# Design review of a nanobody against Sphingomonas ParE

The surface this nanobody covers on ParE, a plasmid stabilization system protein from Sphingomonas, is a helical face with a short strand alongside it. Hydrophobic side chains line the face, with charged and polar ones around them.

Target sequence: MADLRWANLALADLDAIVRHHQASDPALGVELVERIVAAGAFLAQLPEAGPLTIRGRRKWRVPKTPYLLFYRVAPDHIRVLRVLHGARDLAGRQ

Starting nanobody: QVQLQESGGGLVQAGGSLRLSCAASGNEDISFFMGWYRQAPGKEREFVAAITGGGTAAYADSVKGRFTISRDNAKNTVYLQMNSLKPEDTAVYYCASLARIYWGQGTQVTVSS

This is the structural model for those sequences.
């Protein structure tokens, strides 16, 4: 079973989600992070579930959220590289 | 392999204060996103407060201005300072690592009128 790891930019992405909702709906910000982390844990159990994108990265839509995980598979872990809002994916490539 | 140990619960009169602690041990990223949840009898577990590794704090509306979450990174410990306690704050308080989806065993807080 693969380990779940987070790149520094992905941790900063999670922090930004919490910060964005801090004044308006802080419970939602925390709920979104919970769903994102649960998706990461799922992918650690099934690392190749997400389709390949450029440069050997995989992507995964986090259920019931507008967020995408971008991650890479290693022999003993997955590494989440970024957590991006789906509107940014439509506007450009990551 | 991950352990979360809550402490600081107890019985307090309305208007009083308590400080909860949650010490984390295990993997290095356990403490990056820590939070407190609570569950009163017959109710669903609800969010109370969370803090990121960068120090960003979030609070439920019901506790804003009364509760303060803080962290000591050297000790891998998160604190919940609870002031101006009300009987409706009575619950089992759970520490959680959001980065690992892991929960402590809970500590009882009882606020008497």
């Amino acid at each position: 079973m693969a380990d779940l790891r987070w790149a520094n930019l992905a941790l900063a992405d999670l922090d930004a989600i919490v910060r964005h909702h801090q004044a308006s709906d802080p419970a939602l910000g925390v709920e979104l992070v919970e769903r994102i982390v649960a998706a990461g844990a799922f992918l650690a159990q099934l690392p190749e579930a997400g389709p390949l994108t450029i440069r050997g990265r995989r992507k995964w839509r986090v259920p019931k959220t507008p967020y995408l995980l971008f991650y890479r598979v290693a022999p003993d872990h997955i590494r989440v590289l970024r957590v991006l809002h789906g509107a940014r994916d439509l506007a450009g490539r990551q | 392999q991950v352990q979360l140990q809550e402490s600081g619960g107890g019985l307090v009169q309305a208007g009083g204060s308590l400080r909860l602690s949650c010490a984390a041990s295990g993997n290095e990223d356990i403490s990056f996103f820590m939070g407190w949840y609570r569950q009163a009898p017959g109710k669903e577990r609800e969010f109370v407060a969370a803090i990121t590794g960068g120090g960003t704090a979030a609070y439920a509306d019901s506790v804003k201005g009364r509760f303060t979450i803080s962290r000591d990174n050297a000790k891998n410990t998160v604190y919940l300072q609870m002031n101006s306690l009300k009987p409706e704050d009575t619950a089992v308080y759970y520490c959680a690592s959001l980065a690992r989806i892991y929960w402590g065993q809970g500590t009882q807080v009882t606020v008497s009128s």

In the starting design, binder Phe32, Phe33, Phe47 and Ile101 cover the hydrophobic surface. Binder Thr52 and Thr56 hydrogen-bond to target Asp15, binder Tyr37 to target Glu34, and binder Arg100 forms a salt bridge with target Asp3. Numbering is sequential along each chain and follows no antibody scheme.

Every structure and every effect on binding described here comes from computation, not experiment. Each trial mutates the parent, meaning the best design so far.

Trial 1. Where Ile101 is mutated to Gly, the binder's predicted affinity slips. Ile101, in CDR3, rests against target Val37 and Ala38, while glycine holds no lasting contact. Removing the side chain probably uncovers this hydrophobic patch and may also loosen the loop. The starting design remains the parent.

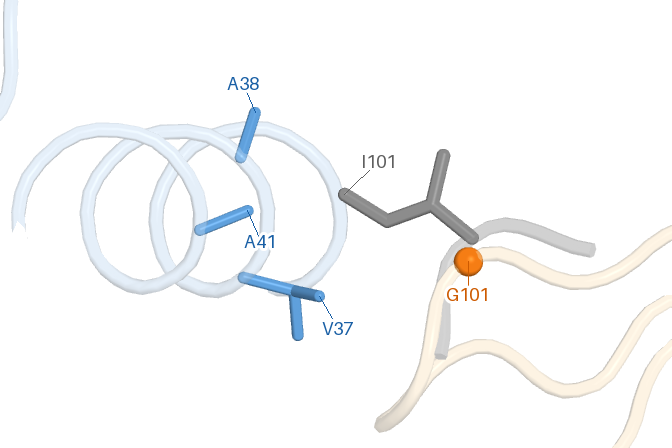
Ile101 to Gly, with the old side chain in gray, the new residue in orange, and target Val37, Ala38 and Ala41 in blue. Throughout, dashed lines are the polar contacts of just the one model drawn; the text counts only contacts that most of the models share.

Trial 2. The variant with Thr56 to Arg and Arg100 to Glu is predicted to be a much weaker binder than the parent. Thr56, in CDR2, bonds to target Asp15 and lies against target Arg19, while binder Arg100 pairs with target Asp3. The variant cannot be placed reliably on ParE. Repulsion is plausible at both sites, since arginine would approach arginine and glutamate would approach aspartate. Both mutations are dropped.

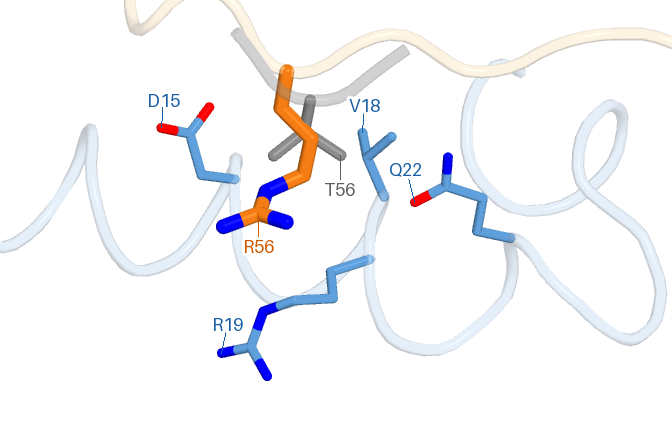
Thr56 to Arg, with target Asp15, Val18, Arg19 and Gln22.

Trial 3. Ala99 to Pro in CDR3: probable impairment of modeled binding. Alanine only grazes target Leu4, Trp6 and Val37, and the proline variant's position is uncertain. Proline restricts the backbone and removes its amide hydrogen, either of which could disturb a loop so near the target strand. Ala99 stays.

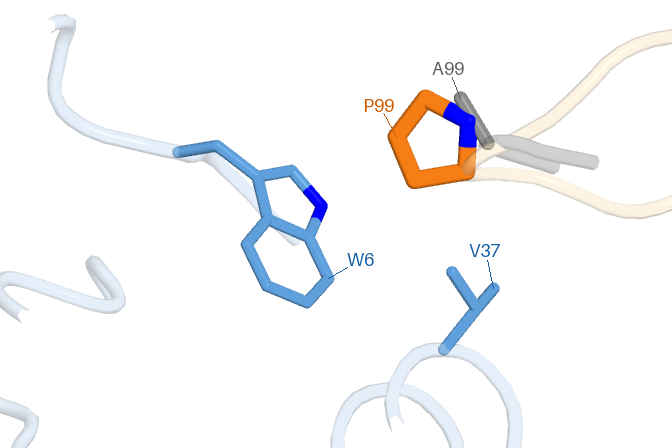
Ala99 to Pro, with target Trp6 and Val37.

Trial 4. Ile101 to Val likely makes the binder neither tighter nor looser than the parent in the model. The shorter side chain loses its hold on target Val37 and Ala38. Meanwhile binder Phe32 reaches target Trp6, and binder Arg100 gains a salt bridge with target Glu34. These gains may offset the loss. The parent keeps isoleucine.

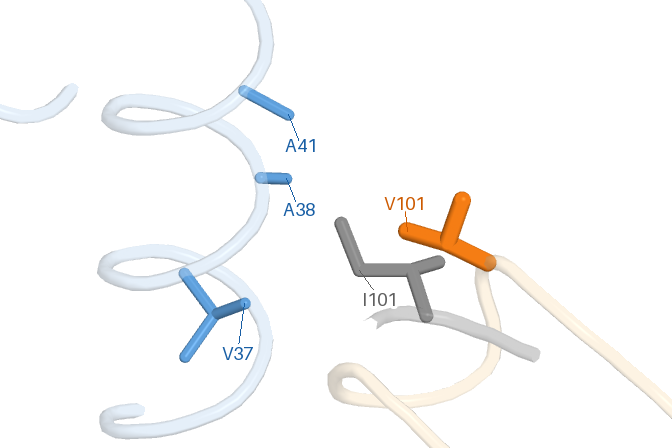
Ile101 to Val, with target Val37, Ala38 and Ala41.

Trial 5. Asp29 to Tyr together with Phe33 to Tyr is expected to weaken binding. In the parent's CDR1, Asp29 brushes target Trp6, and Phe33 sits against target Val18 and Val33. No dependable arrangement emerges for the variant. Losing a charge or bringing a hydroxyl onto hydrophobic surface could each be costly, and neither mutation is kept.

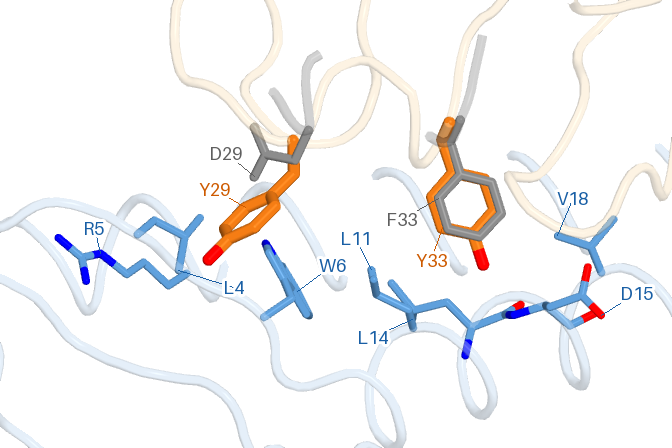
Asp29 to Tyr and Phe33 to Tyr, with target residues including Arg5, Trp6, Leu14 and Val18.

Trial 6. The modeled complex suggests that Ala57 to Lys with Arg100 to Ser tightens binding relative to the parent. Lys57, in CDR2, keeps the backbone hydrogen bond that alanine makes to target Gln22. Ser100 gives up the salt bridge with target Asp3 and has no steady partner. Elsewhere, binder Phe32 gains target Trp6 and binder Thr56 gains target Gln22, while binder Ile101 leaves target Val37. A small resettling of the interface may outweigh the lost salt bridge, though neither mutation can be credited alone. This variant becomes the parent.

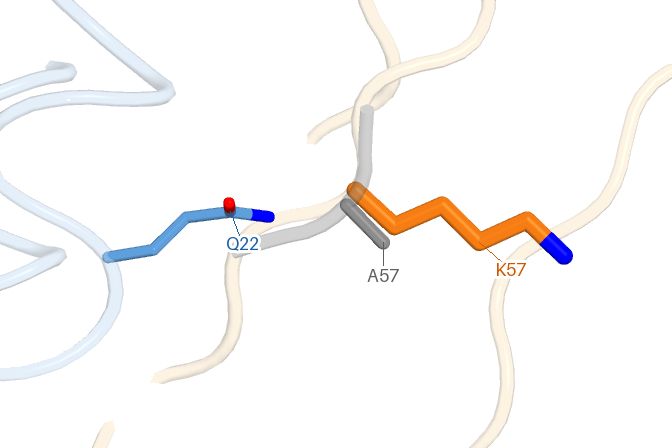
Ala57 to Lys, with target Gln22.

Trial 7. Where Phe33 is mutated to Ile and Thr52 to Arg, predicted affinity falls sharply. Phe33 covers target Leu14, Val18 and Val33, and Thr52, in CDR2, bonds to target Asp15 while touching target Val18. The variant's contacts cannot be trusted. Isoleucine may underfill the ring's space, and arginine may be too long for the threonine's site despite a charge that suits aspartate. The parent stands.

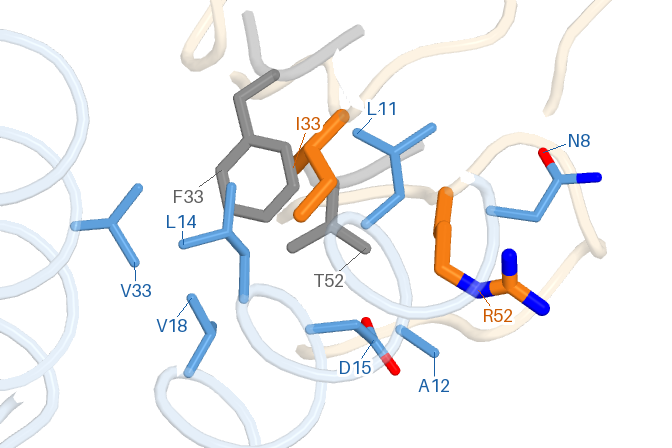
Phe33 to Ile and Thr52 to Arg, with target residues including Leu14, Asp15, Val18 and Val33.

Trial 8. The variant with Thr52 to His and Ala58 to Phe is computed to be a much weaker binder than the parent. Thr52 fits closely against target Asp15, and Ala58 lies just within reach of target Val18, Pro26 and Val30. Rings at these CDR2 positions could crowd the helices, but no reliable complex is available to confirm it. Both mutations are discarded.

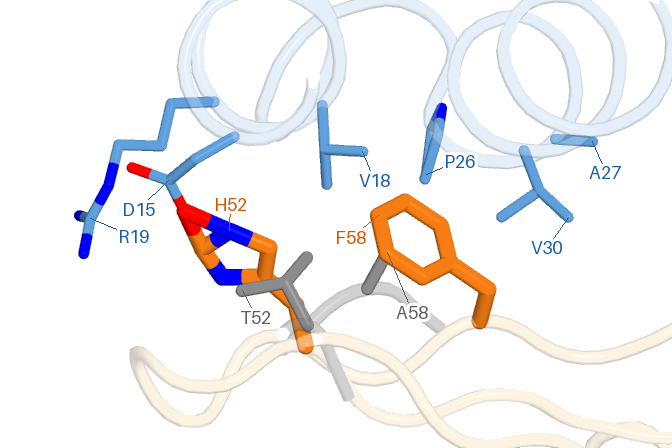
Thr52 to His and Ala58 to Phe, with target residues including Asp15, Val18, Pro26 and Val30.

Trial 9. Phe33 to Tyr on its own: probable impairment of predicted binding. The ring keeps target Val33 but trades target Leu14 and Val18 for Val30. Accommodating the hydroxyl seems to draw it out of a better hydrophobic fit. Phe33 is retained.

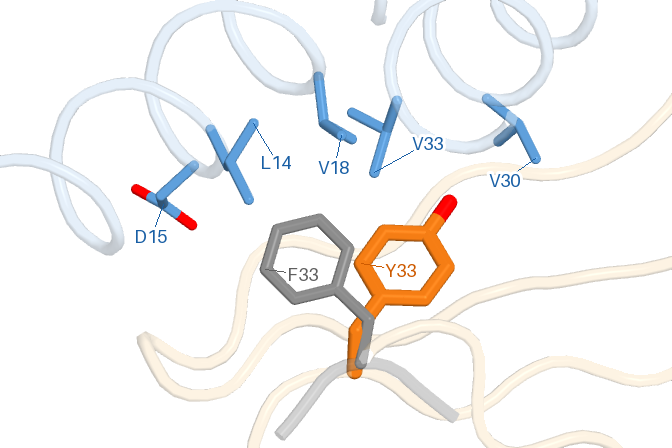
Phe33 to Tyr, with target Leu14, Asp15, Val18, Val30 and Val33.

Trial 10. Phe32 to Trp with Thr52 to Gly likely makes the modeled binder much looser than the parent. Phe32, in CDR1, contacts target Trp6, Leu11, Leu14 and Val37, and binder Thr52 bonds to target Asp15. The variant finds no convincing placement. Glycine has no hydroxyl to offer the aspartate, a plausible cost, although this trial cannot separate it from the larger ring. Neither mutation is carried forward.

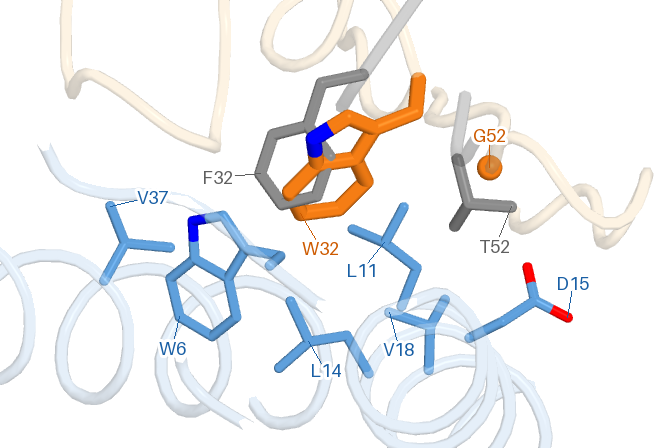
Phe32 to Trp and Thr52 to Gly, with target residues including Trp6, Leu11, Asp15 and Val37.

Trial 11. Gly54 to Leu is expected to improve binding. Glycine at this CDR2 position scarcely reaches target Asp15, whereas leucine lies against both Ala12 and Asp15 of the target. The added side chain probably covers helix surface that glycine leaves open. Leu54 joins the parent.

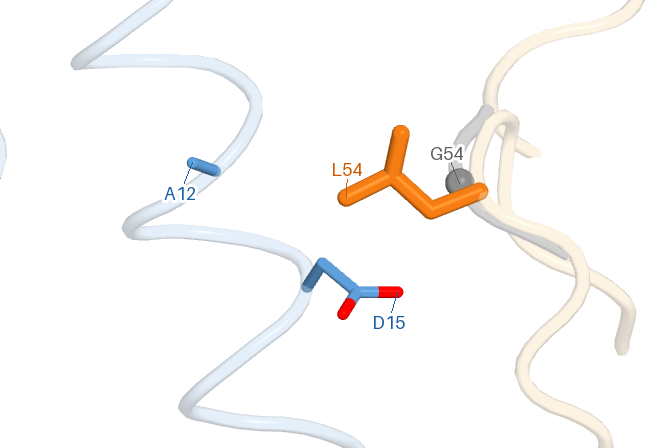
Gly54 to Leu, with target Ala12 and Asp15.

Trial 12. The modeled complex suggests that Phe33 to Tyr, now in the Leu54 parent, greatly loosens binding. Tyrosine keeps target Leu14 and adds hydrogen bonds to the target backbone at Leu11 and Asp15, but loses target Val33. A helical backbone is already largely hydrogen-bonded, so the new bonds may not repay burying a hydroxyl and shifting the ring. The parent is unchanged.

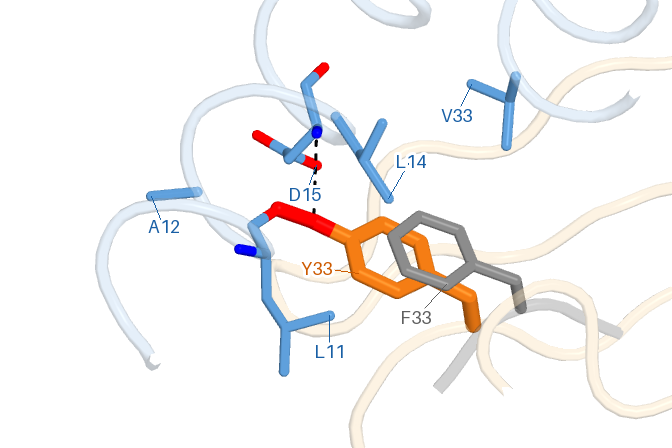
Phe33 to Tyr, with target Leu11, Ala12, Leu14, Asp15 and Val33.

Trial 13. Where Phe32 is mutated to Ala and Thr56 to Asp, computed affinity drops steeply. Phe32 leans on target Leu11, while Thr56 bonds to target Asp15 and touches target Val18 and Arg19. How the variant sits is unresolved. Alanine removes a hydrophobic ring and aspartate would face another carboxylate, so either could contribute. Both are set aside.

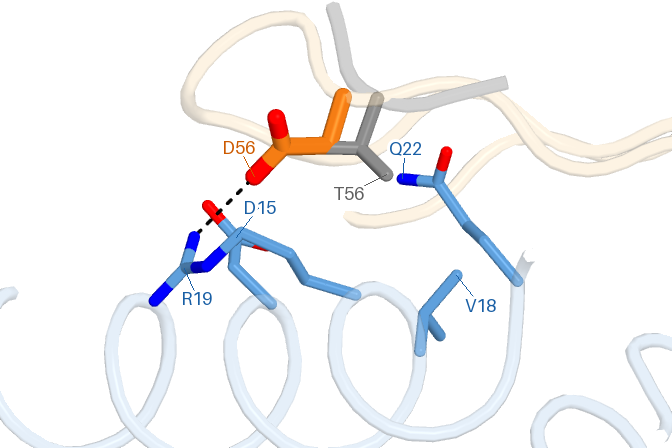
Thr56 to Asp, with target Asp15, Val18, Arg19 and Gln22.

Trial 14. The Phe32 to Trp variant is about the same as the parent in predicted binding. Tryptophan keeps target Leu11 and extends to target Leu14 and Val37, yet the wider contact brings no clear benefit. This tolerance points toward Thr52 to Gly as the liability in trial 10, although the parents differ. Phe32 stays.

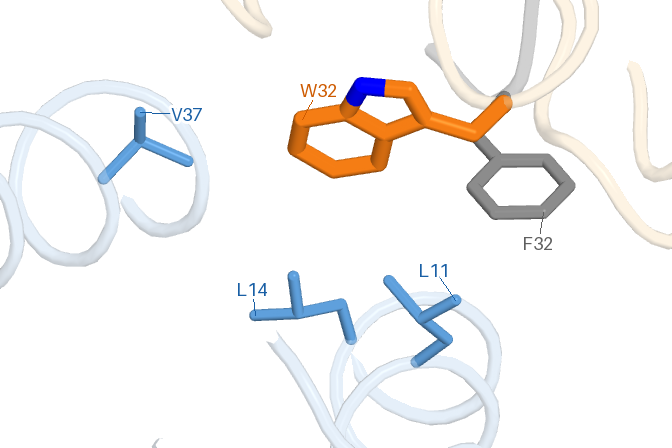
Phe32 to Trp, with target Leu11, Leu14 and Val37.

Trial 15. Ile30 to Ser with Ile101 to Leu: probable large improvement in modeled binding. Position 30, in CDR1, has no stable target contact before or after. Ile101 also has none in this parent, but leucine settles against target Glu34, Val37 and Ala38, perhaps because it branches farther from the backbone. Binder Asn27 and Asp29 now meet target Arg5, the aspartate through a salt bridge, while binder Thr52 loses target Val18. Serine may help CDR1 approach the strand, but the mutations are not tested separately. Both enter the parent.

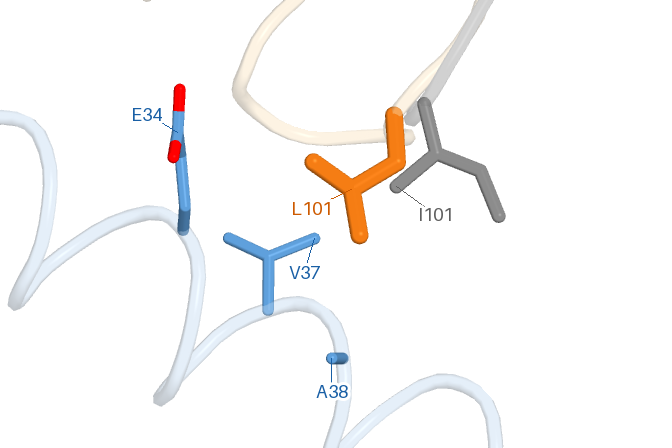
Ile101 to Leu, with target Glu34, Val37 and Ala38.

Trial 16. Asn27 to Gln with Phe32 to Leu likely makes the binder much looser than the parent, by prediction. Gln27 leaves target Arg5 and only skims target Asp3, and Leu32 loses the ring's contacts with target Leu11 and Asp15. Binder Asp29 also loses its salt bridge to target Arg5 and its hydrogen bond to the backbone of target Trp6. Much of CDR1 appears to disengage, and new CDR2 contacts with target Ala12 and Val18 do not compensate. The parent stands.

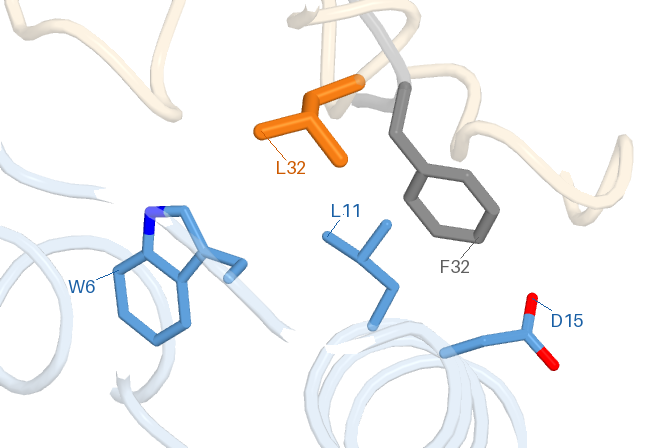
Phe32 to Leu, with target Trp6, Leu11 and Asp15.

Trial 17. Phe33 to Trp with Tyr59 to Lys is expected to weaken binding greatly. Tryptophan keeps target Val18 and Val33 and adds Val30, while position 59, in CDR2, remains at the fringe of target Pro26. However, binder Phe47 loses target Ala27 and binder Leu101 loses target Glu34. The larger ring may prop the surfaces apart, though a cost from lysine cannot be excluded. Neither mutation is kept.

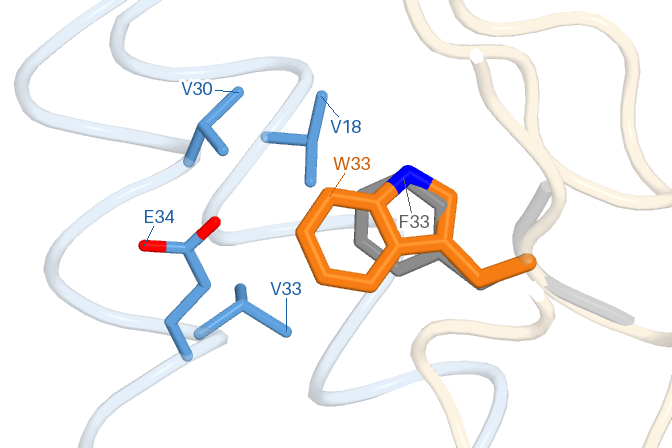
Phe33 to Trp, with target Val18, Val30, Val33 and Glu34.

Trial 18. The modeled complex suggests that Phe33 to Leu with Tyr59 to Phe greatly loosens binding relative to the parent. Leucine holds target Val33 but not Val18, and binder position 59 still only brushes target Pro26. Binder Asn27 and Asp29 both release target Arg5. A poorer fit at position 33 may spread along CDR1, although the paired mutation leaves the cause open. Both are dropped.

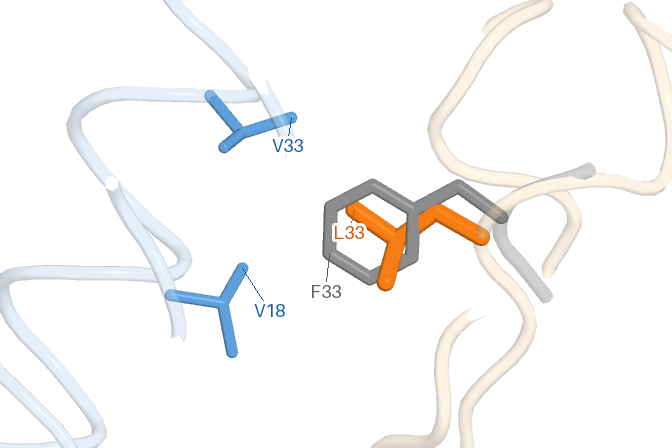
Phe33 to Leu, with target Val18 and Val33.

Trial 19. Where Leu54 is returned to Gly and Ser100 to Arg, predicted affinity falls far below the parent's. Glycine keeps only a trace of leucine's contact with target Asp15. Ser100 merely grazes target Val37, whereas arginine restores the salt bridge with target Asp3 and bonds to the backbone of target Leu4. Binder Thr52 regains target Val18, but binder Asn27 and Asp29 lose target Arg5. Arginine may compete with CDR1 for the strand, and the missing leucine may add to the cost. The parent is retained.

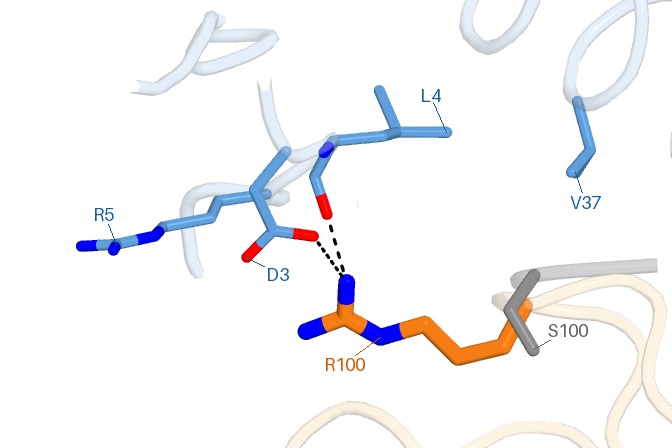
Ser100 to Arg, with target Asp3, Leu4, Arg5 and Val37.

The best design overall comes from trial 15 and carries Ile30 to Ser, Gly54 to Leu, Ala57 to Lys, Arg100 to Ser and Ile101 to Leu. It is predicted to bind far better than the start, with a confidently modeled interface.

Final nanobody: QVQLQESGGGLVQAGGSLRLSCAASGNEDSSFFMGWYRQAPGKEREFVAAITGLGTKAYADSVKGRFTISRDNAKNTVYLQMNSLKPEDTAVYYCASLASLYWGQGTQVTVSS

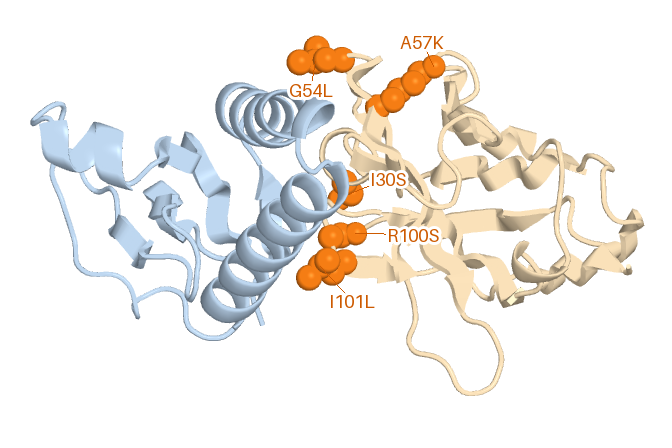
The whole final complex, with the target in pale blue, the binder in pale orange, and side chains that differ from the start as orange spheres.

On the hydrophobic face of ParE, the predictions favor closely fitted nonpolar side chains. Binder position 33 prefers phenylalanine against target Val18 and Val33: tyrosine fares worse alone, and isoleucine, leucine and tryptophan fare much worse in paired mutations. Binder position 32 accepts phenylalanine or tryptophan over target Leu11. Leucine is favored at binder position 54, beside target Asp15, and, alongside Ser30, at position 101, over target Val37 and Ala38. The binder's framework Tyr37 and Phe47 also contact the helices but are never varied.

Around that face, the predictions favor small hydrogen-bond donors, binder Thr52 and Thr56, at target Asp15, and binder Asn27 and Asp29 at target Arg5. They also favor the binder's Lys57 and Ser100 as a pair, and Ala99, whose backbone bonds to target Trp6. They argue against proline at binder position 99 and glycine at 101. Less directly, through paired mutations, they argue against bulk or glycine at 52, charge at 56 and smaller, nonaromatic residues at 32. An added hydrogen bond or salt bridge is no assurance of better predicted binding when hydrophobic packing or the CDR1 hold on the strand is lost with it.